Researcher: The target is shikimate kinase from Garciella nitratireducens, and the binder is a 64-residue minibinder.

Target sequence: MKNKVLLIGMPGSGKTTLSRMLSKILQVPYIDMDDFIESQTGKEISQIFQNGEHYFRYVETQACNVLAKKKDLIIAAGGGIVKKPVNLKYFEQDTLILFIKRPIEEIIKDIDLSTRPLLKSGMHKLELLYKERYSLYKKFSDYTIENVGDINKTLEEILKIMKDEKDIIDLFKENKKRSEIYE

Starting binder: QNFLSQFESEAEFLEFFFLLKEAKFGEFGDEDEDDEEIEEEEELFEEEFEELFEEFKEEMKKRR

Predicted structure:
Amino acid sequence: MKNKVLLIGMPGSGKTTLSRMLSKILQVPYIDMDDFIESQTGKEISQIFQNGEHYFRYVETQACNVLAKKKDLIIAAGGGIVKKPVNLKYFEQDTLILFIKRPIEEIIKDIDLSTRPLLKSGMHKLELLYKERYSLYKKFSDYTIENVGDINKTLEEILKIMKDEKDIIDLFKENKKRSEIYE
Amino acid sequence: QNFLSQFESEAEFLEFFFLLKEAKFGEFGDEDEDDEEIEEEEELFEEEFEELFEEFKEEMKKRR
Repeated sequence: MKNKVLLIGMPGSGKTTLSRMLSKILQVPYIDMDDFIESQTGKEISQIFQNGEHYFRYVETQACNVLAKKKDLIIAAGGGIVKKPVNLKYFEQDTLILFIKRPIEEIIKDIDLSTRPLLKSGMHKLELLYKERYSLYKKFSDYTIENVGDINKTLEEILKIMKDEKDIIDLFKENKKRSEIYE
Repeated sequence: QNFLSQFESEAEFLEFFFLLKEAKFGEFGDEDEDDEEIEEEEELFEEEFEELFEEFKEEMKKRR
């Protein structure tokens, strides 16, 4: 039975905005995974990355283990969650996993890097890396949702998908019914 | 609309930076190349990023 929602996708895909909007509509809490990692470690994300990416991936996996045991919430995942398959395995049995897809071309357009040749070189190569990441996001997700244009239309598509996942939408409706009783 | 406005937090921007660094140096580095030259490129890359990160922080201050 699915009892929580996890949004995955690239940085810049709109995961956190959509998670916040869903949380408000469904009246369930949301957690941004990077905020959760900061609260667990007592360190800012930038400080954690100063100890190396490997250390960040270690604490990210610990966060996934903890968050996967919770229920009745929406989680916005970090973009690198798919780098270690065990992260997604924790969520496999009881989580609706949504891939929020925004084309990398849309994320990186309109930046002027004429004076930053090393960043520019990285941006070109990022399109190649994105093709690999797209396969991982799709592999681990239950649904792919395009986030292009009007974010409200994206939100409507997510709500339609959640209606098709009756276990999770019925659980949220029951929590809302209990809240109304205790007004 | 613009590139910087798509990121909602410093944490999200830093995650993008590390993805960009992985794209530049992770797969495309030649293990047989001069290690000093690679370290110099990484330092310059990080300097370019720091300038962009300061621009992002200023953009965040403009949001309401």

What is the site like?

Modeller: It includes the target's loops at M10 to G14 and G79 to G80, a helical patch around F49, and a largely hydrophobic stretch from I107 to L129, with several arginines nearby. All structures and outcomes here are computed, and none is confirmed by experiment.

Researcher: The first variant changes the binder by Q6->N, A11->G, F18->W and K24->L. Q6 hydrogen-bonds to target R102 and I107, A11 touches D34 and I45, F18 rests on F49, and K24 bonds to S121 near K125. Is this likely to strengthen binding?

Modeller: Yes, likely, and it becomes the parent sequence. N6 keeps both hydrogen bonds, G11 makes little contact, W18 spreads over target F49, G52, E53 and F56, and L24 meets L118, S121, G122 and K125. Broader packing and less repulsion from K125 may help, though no single change can be credited.

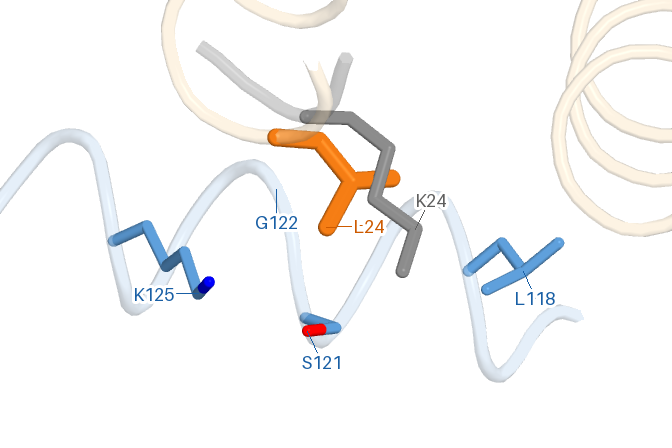
K24->L beside target L118, S121, G122 and K125, with the old side chain gray, the new one orange and target residues blue. These views use one predicted model apiece and draw its polar contacts as dashes; some don't hold up in repeat predictions, and the text doesn't count them.

Researcher: Next are N6->L, W18->F, L44->E and R63->K. N6 and W18 hold those contacts, L44 touches target L118, and R63 has no steady partner. What does this do to binding?

Modeller: It leaves predicted binding about unchanged, so the parent sequence stays. L6 loses the hydrogen bonds, F18 covers only target F49 and E53, and E44 grazes L118. A new salt bridge from binder E12 to target K15 may compensate.

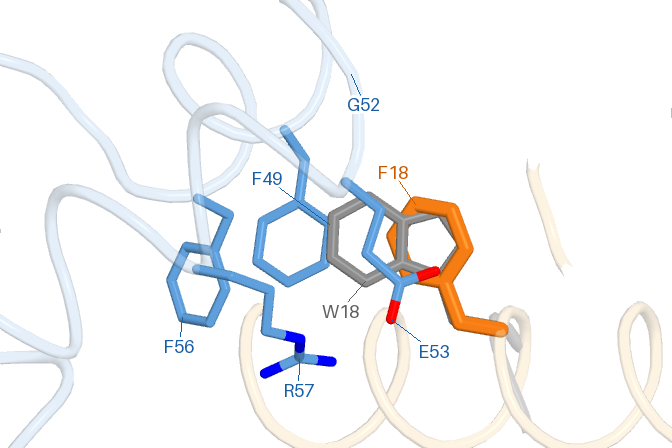
W18->F near target F49, G52, E53 and F56.

Researcher: Consider F3->L, F7->Y, E12->M and E48->I. F3 contacts target I108, I111 and M123, F7 and E12 meet P11 and G12, and E48 hydrogen-bonds to the backbone of L118 and L119. Is binding increased, decreased or unchanged?

Modeller: Greatly decreased in the prediction, with no reliable placement of the binder. Isoleucine cannot accept the backbone hydrogen bonds as glutamate can, which is one possible cause.

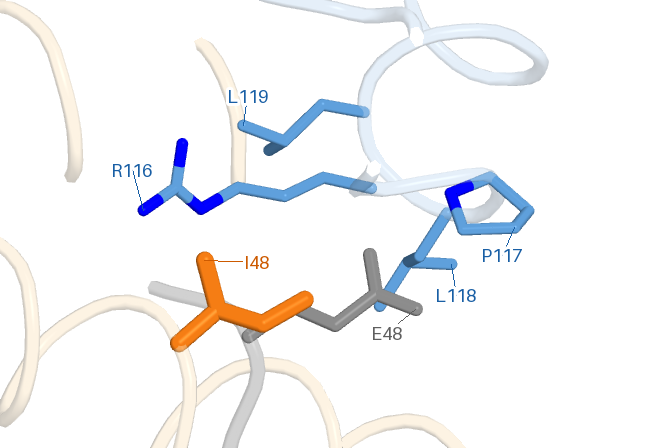
E48->I by target R116, P117, L118 and L119.

Researcher: L44 lies against target L118. Does L44->Q alone give better affinity than the parent sequence has?

Modeller: Yes, better predicted affinity, and Q44 is carried forward. It still lies against L118, so the contacts don't explain the gain.

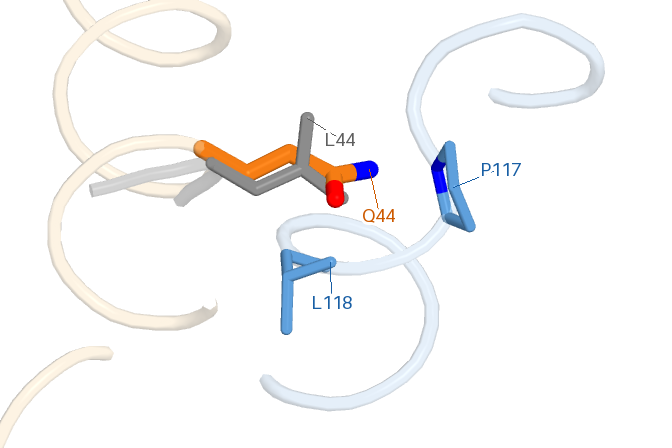
L44->Q next to target P117 and L118.

Researcher: Now take G11->Y, L14->I, F17->V and F45->L. G11 brushes target D34 and I45, L14 contacts I45, S46 and F49, F17 has no regular partner, and F45 covers L118 and L119. How would you characterise the effect?

Modeller: Very unfavourable: modelled binding suffers. Y11 presses on target D34 and I45, I14 retains only F49, V17 stays out of contact, and L45 keeps both leucines. A bulky ring replacing glycine may displace the binder, since its F3 and F16 also lose contacts.

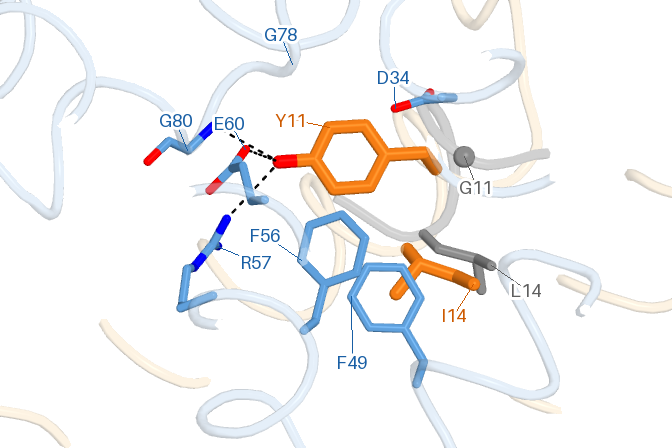
G11->Y and L14->I near target D34, F49, F56 and R57.

Researcher: What about E15->S, F16->K, L20->Y and Q44->I? E15 pairs with target R57 and bonds to the G80 backbone, F16 sits among P11, I108, M123 and L126, L20 meets G122, M123 and L126, and Q44 touches L118. Is this a weaker binder?

Modeller: Yes, it is predicted to be much weaker, and its position on the target is uncertain. Removing a salt bridge while putting lysine into a hydrophobic pocket is plausibly costly.

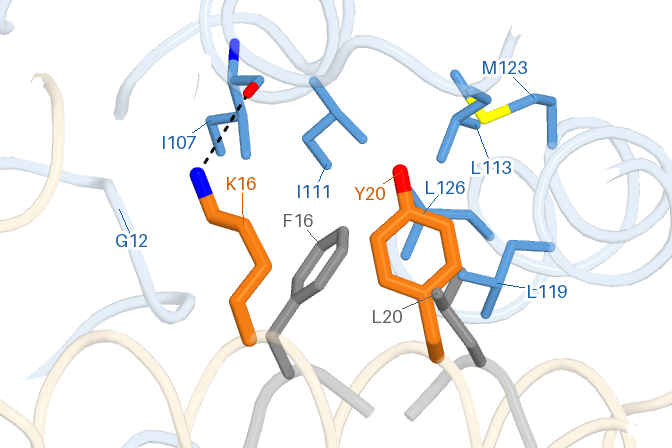
F16->K and L20->Y among target I107, I111, L119, M123 and L126.

Researcher: Another variant has E8->L, E10->W, E12->F and E41->Y. E8 hydrogen-bonds to target T17 and pairs with R20, E10 skims I45 and S46, E12 bonds to the G12 backbone, and E41 touches L118. Is stronger binding likely?

Modeller: No, it probably weakens binding greatly, and no dependable complex emerges. Hydrophobic replacements cannot reproduce the acids' bonds around the target's G12 loop, a likely phosphate-binding site that should suit negative charge.

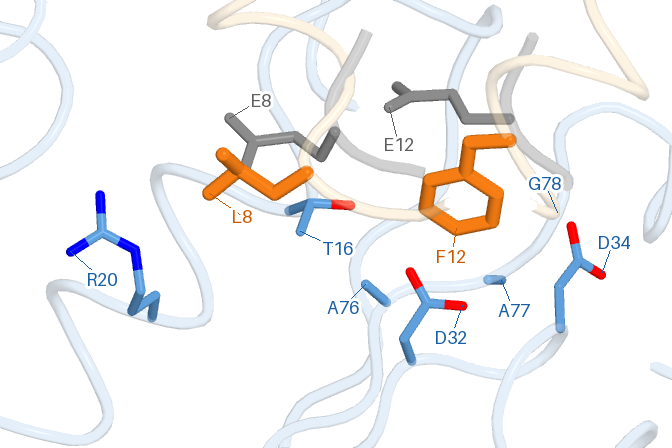
E12->F and E8->L near target T16, R20, D32 and D34.

Researcher: Explain what L14->M and L20->E do. L14 lies on target I45, S46 and F49, and L20 on G122, M123 and L126.

Modeller: They impair predicted binding. M14 keeps only target F49, while E20 exchanges its former partners for L119 and a salt bridge with R116. That charge pair apparently fails to repay the lost packing.

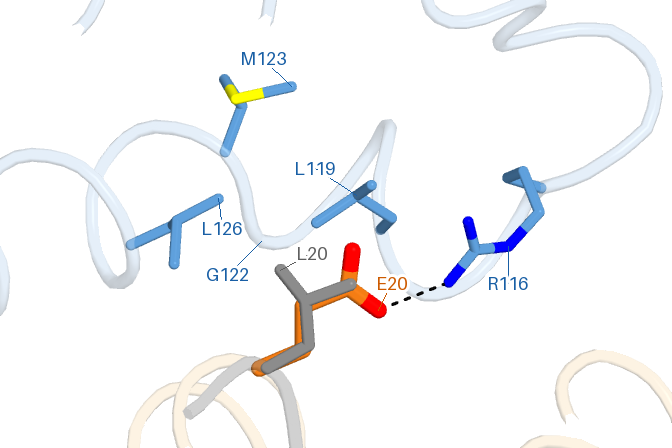
L20->E with target R116, L119, G122, M123 and L126.

Researcher: Classify the effect of Q1->N, N2->D, L14->V and L19->K. Q1 and N2 graze target D110, L14 has the same partners, and L19 contacts M10 and L126.

Modeller: Computed binding is sharply decreased. N1 loses contact and V14 loses target I45. D2 sits near D110 and K19 near R133, so two like-charge pairings may contribute.

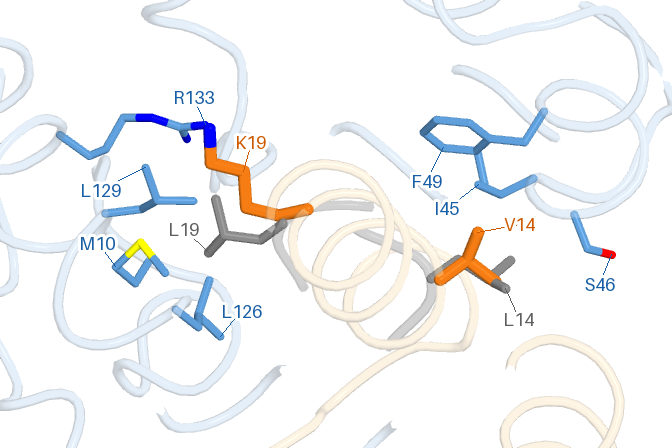
L19->K and L14->V with target M10, I45, F49, L126 and R133.

Researcher: Do F3->K, E10->I, A23->P and F49->I improve affinity? F3 nestles against target I107, I108, I111 and M123, and A23 against K125 and L126. Binder E10 just reaches I45 and S46, and binder F49 just reaches L119.

Modeller: No, far poorer affinity is expected. K3 merely brushes target D110, I10 brushes S46, P23 shifts to L129, and I49 loses contact. Likely costs are the vacated hydrophobic patch and a proline disturbing the binder's second helix.

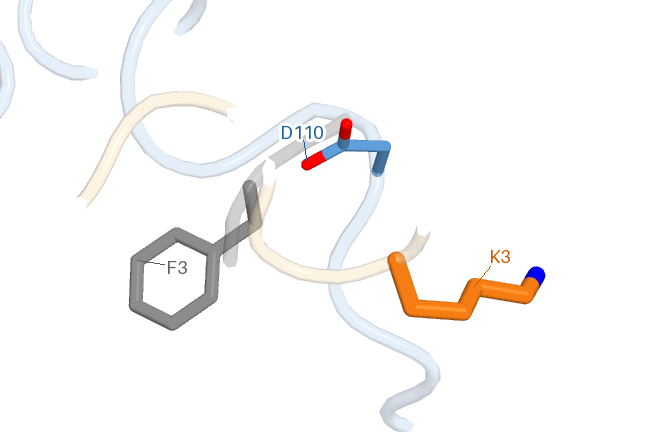
F3->K near target D110, with the old binder laid onto the new pose.

Researcher: E8 touches target T16, bonds to T17 and pairs with R20. How would you describe E8->P alone?

Modeller: Unfavourable: predicted binding suffers. P8 keeps only the T16 contact. Proline has neither a carboxylate nor a backbone NH, so lost polar bonding is the likely reason, although it could also constrain the binder's loop.

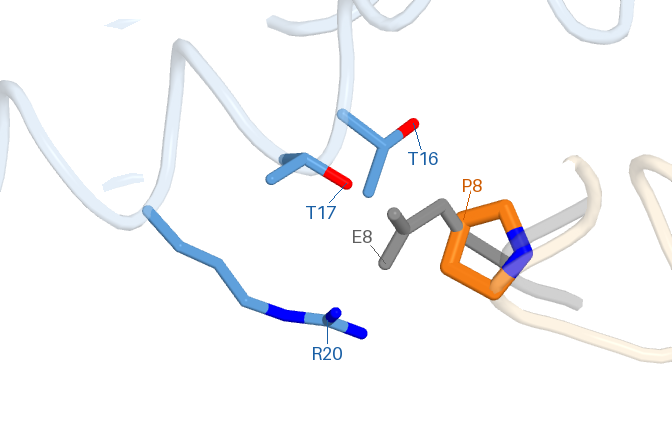
E8->P beside target T16, T17 and R20.

Researcher: Do E12->S, L14->V, E15->N and W18->Y make a weaker binder? E12 bonds to target G12, L14 meets I45, S46 and F49, E15 engages R57 and G80, and W18 covers F49, E53 and F56.

Modeller: Yes, far weaker in the model. V14 keeps its partners, but S12 hardly reaches the target, N15 bonds to D34 instead, and Y18 retains only F49. Shorter, uncharged side chains seem poor substitutes for these glutamates, though the smaller ring may also matter.

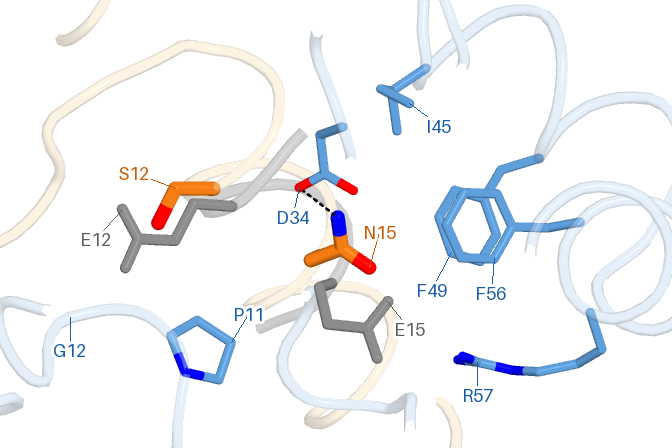
E15->N and E12->S near target P11, G12, D34, F49 and R57.

Researcher: Are E15->N, L20->K, E48->W and F49->I likely to strengthen binding? E15 pairs with target R57, L20 meets G122, M123 and L126, E48 bonds to the L118 and L119 backbone, and binder F49 grazes L119.

Modeller: No, they probably weaken it considerably. N15 has just a hydrogen bond to target R57, K20 turns to the backbone of L119 and S121, and I49 loses contact. W48 touches both leucines without bonding to them, suggesting that bulk cannot replace well-placed polar groups here.

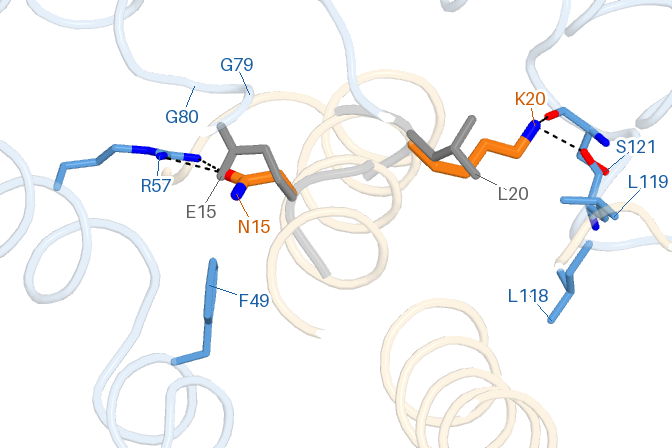
L20->K and E15->N with target R57, G79, G80, L119 and S121.

Researcher: F45 covers target L118 and L119. What does F45->V do by itself?

Modeller: It impairs modelled binding. V45 reaches only L118, and binder L24 loses its contact with that leucine. Valine is probably too short to span the pair.

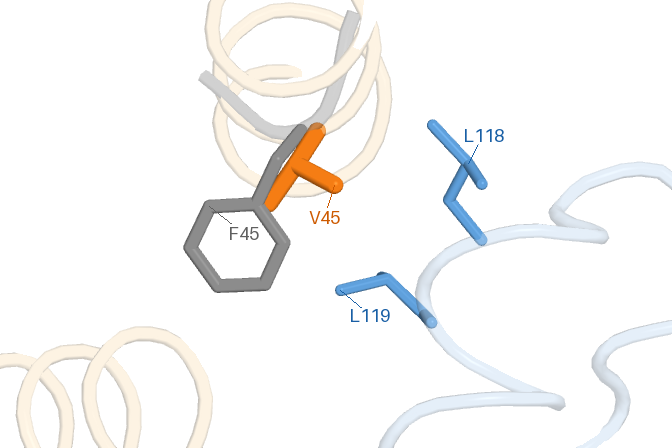
F45->V against target L118 and L119.

Researcher: D30, in a binder loop, has no lasting target contact. How would you classify D30->E?

Modeller: Essentially unchanged in the prediction, so D30 stays. E30 also makes no steady contact, and a similar acid away from the interface presumably matters little.

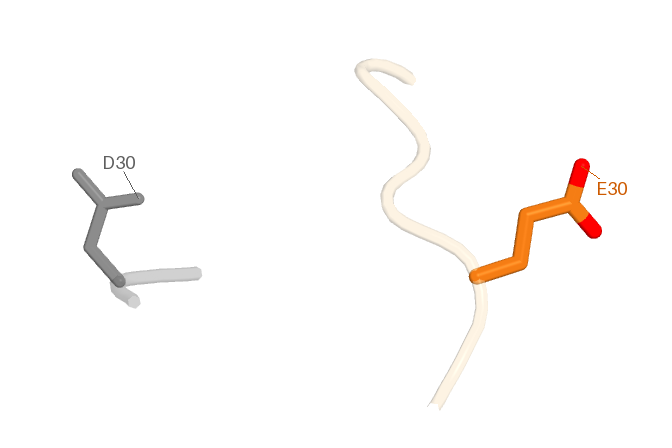
D30->E with the old binder laid onto the new pose and no target residue close enough to draw.

Researcher: Do F3->E, L14->Y, L19->V and F45->L give better affinity? F3 sits in the target's patch around I108, L14 meets I45, S46 and F49, L19 meets M10 and L126, and F45 covers L118 and L119.

Modeller: No, much poorer predicted affinity. L45 keeps its partners, but E3 loses contact, Y14 loses target I45, and V19 moves to L129. Binder E15 also loses its salt bridge with target R57, so the altered packing may unseat the second helix.

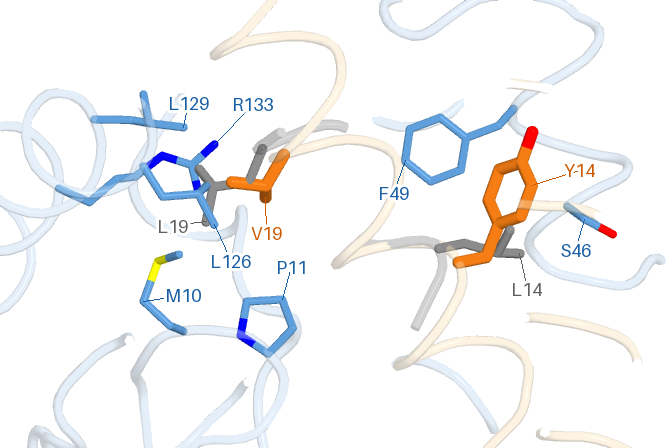
L19->V and L14->Y with target M10, S46, F49, L126 and L129.

Researcher: Neither F17 nor E27 touches the target consistently. How would you characterise F17->G with E27->P?

Modeller: Favourable: predicted binding improves, and both are kept. Neither new residue makes steady contact, so the interface offers no explanation. Proline might stiffen its loop, but that is conjecture.

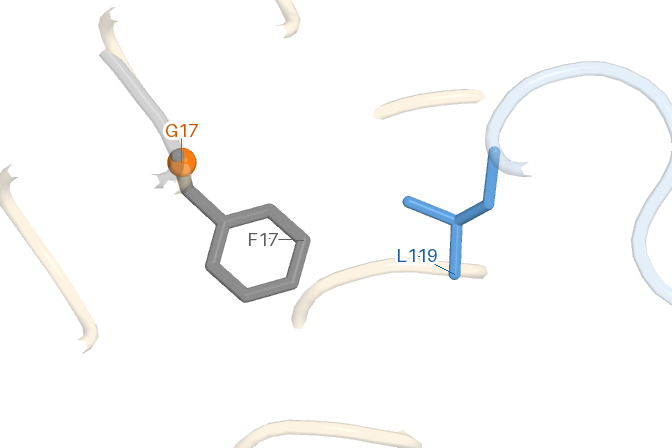
F17->G near target L119.

Researcher: Which design is best overall, and what does this target want?

Modeller: That last variant, with Q6->N, A11->G, F17->G, F18->W, K24->L, E27->P and L44->Q. It is predicted to bind far better than the start, with a confidently modelled interface.

Final binder: QNFLSNFESEGEFLEFGWLLKEALFGPFGDEDEDDEEIEEEEEQFEEEFEELFEEFKEEMKKRR

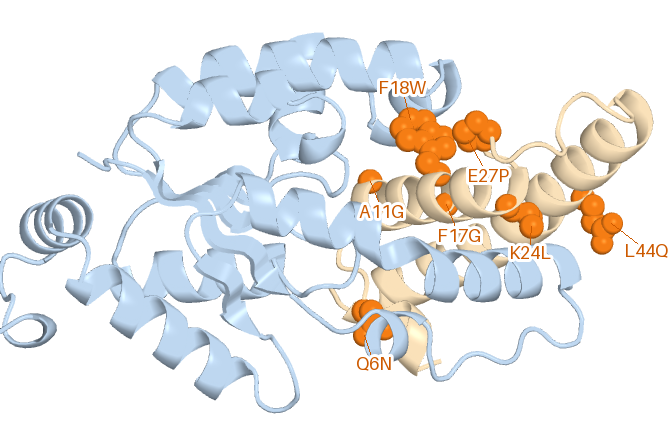
The final complex, with the target pale blue, the binder pale orange and side chains that differ from the start as orange spheres.

Modeller: The predictions favour hydrophobic binder residues on the target's nonpolar surfaces: F3 and F16 around I108 and M123, L19 by M10, L20 by L126, F45 across L118 and L119, and L14 with an aromatic residue at 18 on F49. Beside target L118, glutamine at 44 does better than leucine.

They also favour binder glutamates that hold polar groups: E8 at target T17, E12 at the G12 backbone, E15 at R57 and G80, and E48 at the L118 and L119 backbone. Binder E22 adds salt bridges with target K83 and R133, and E51 and E55 with R116, though none of these acids is varied.

Single changes argue against proline at binder position 8 and valine at 45. With less certainty, because the changes come in groups, the predictions disfavour charges at 3, 16, 19 or 20, bulk at 11, proline at 23, and removing the acids at 12, 15 or 48.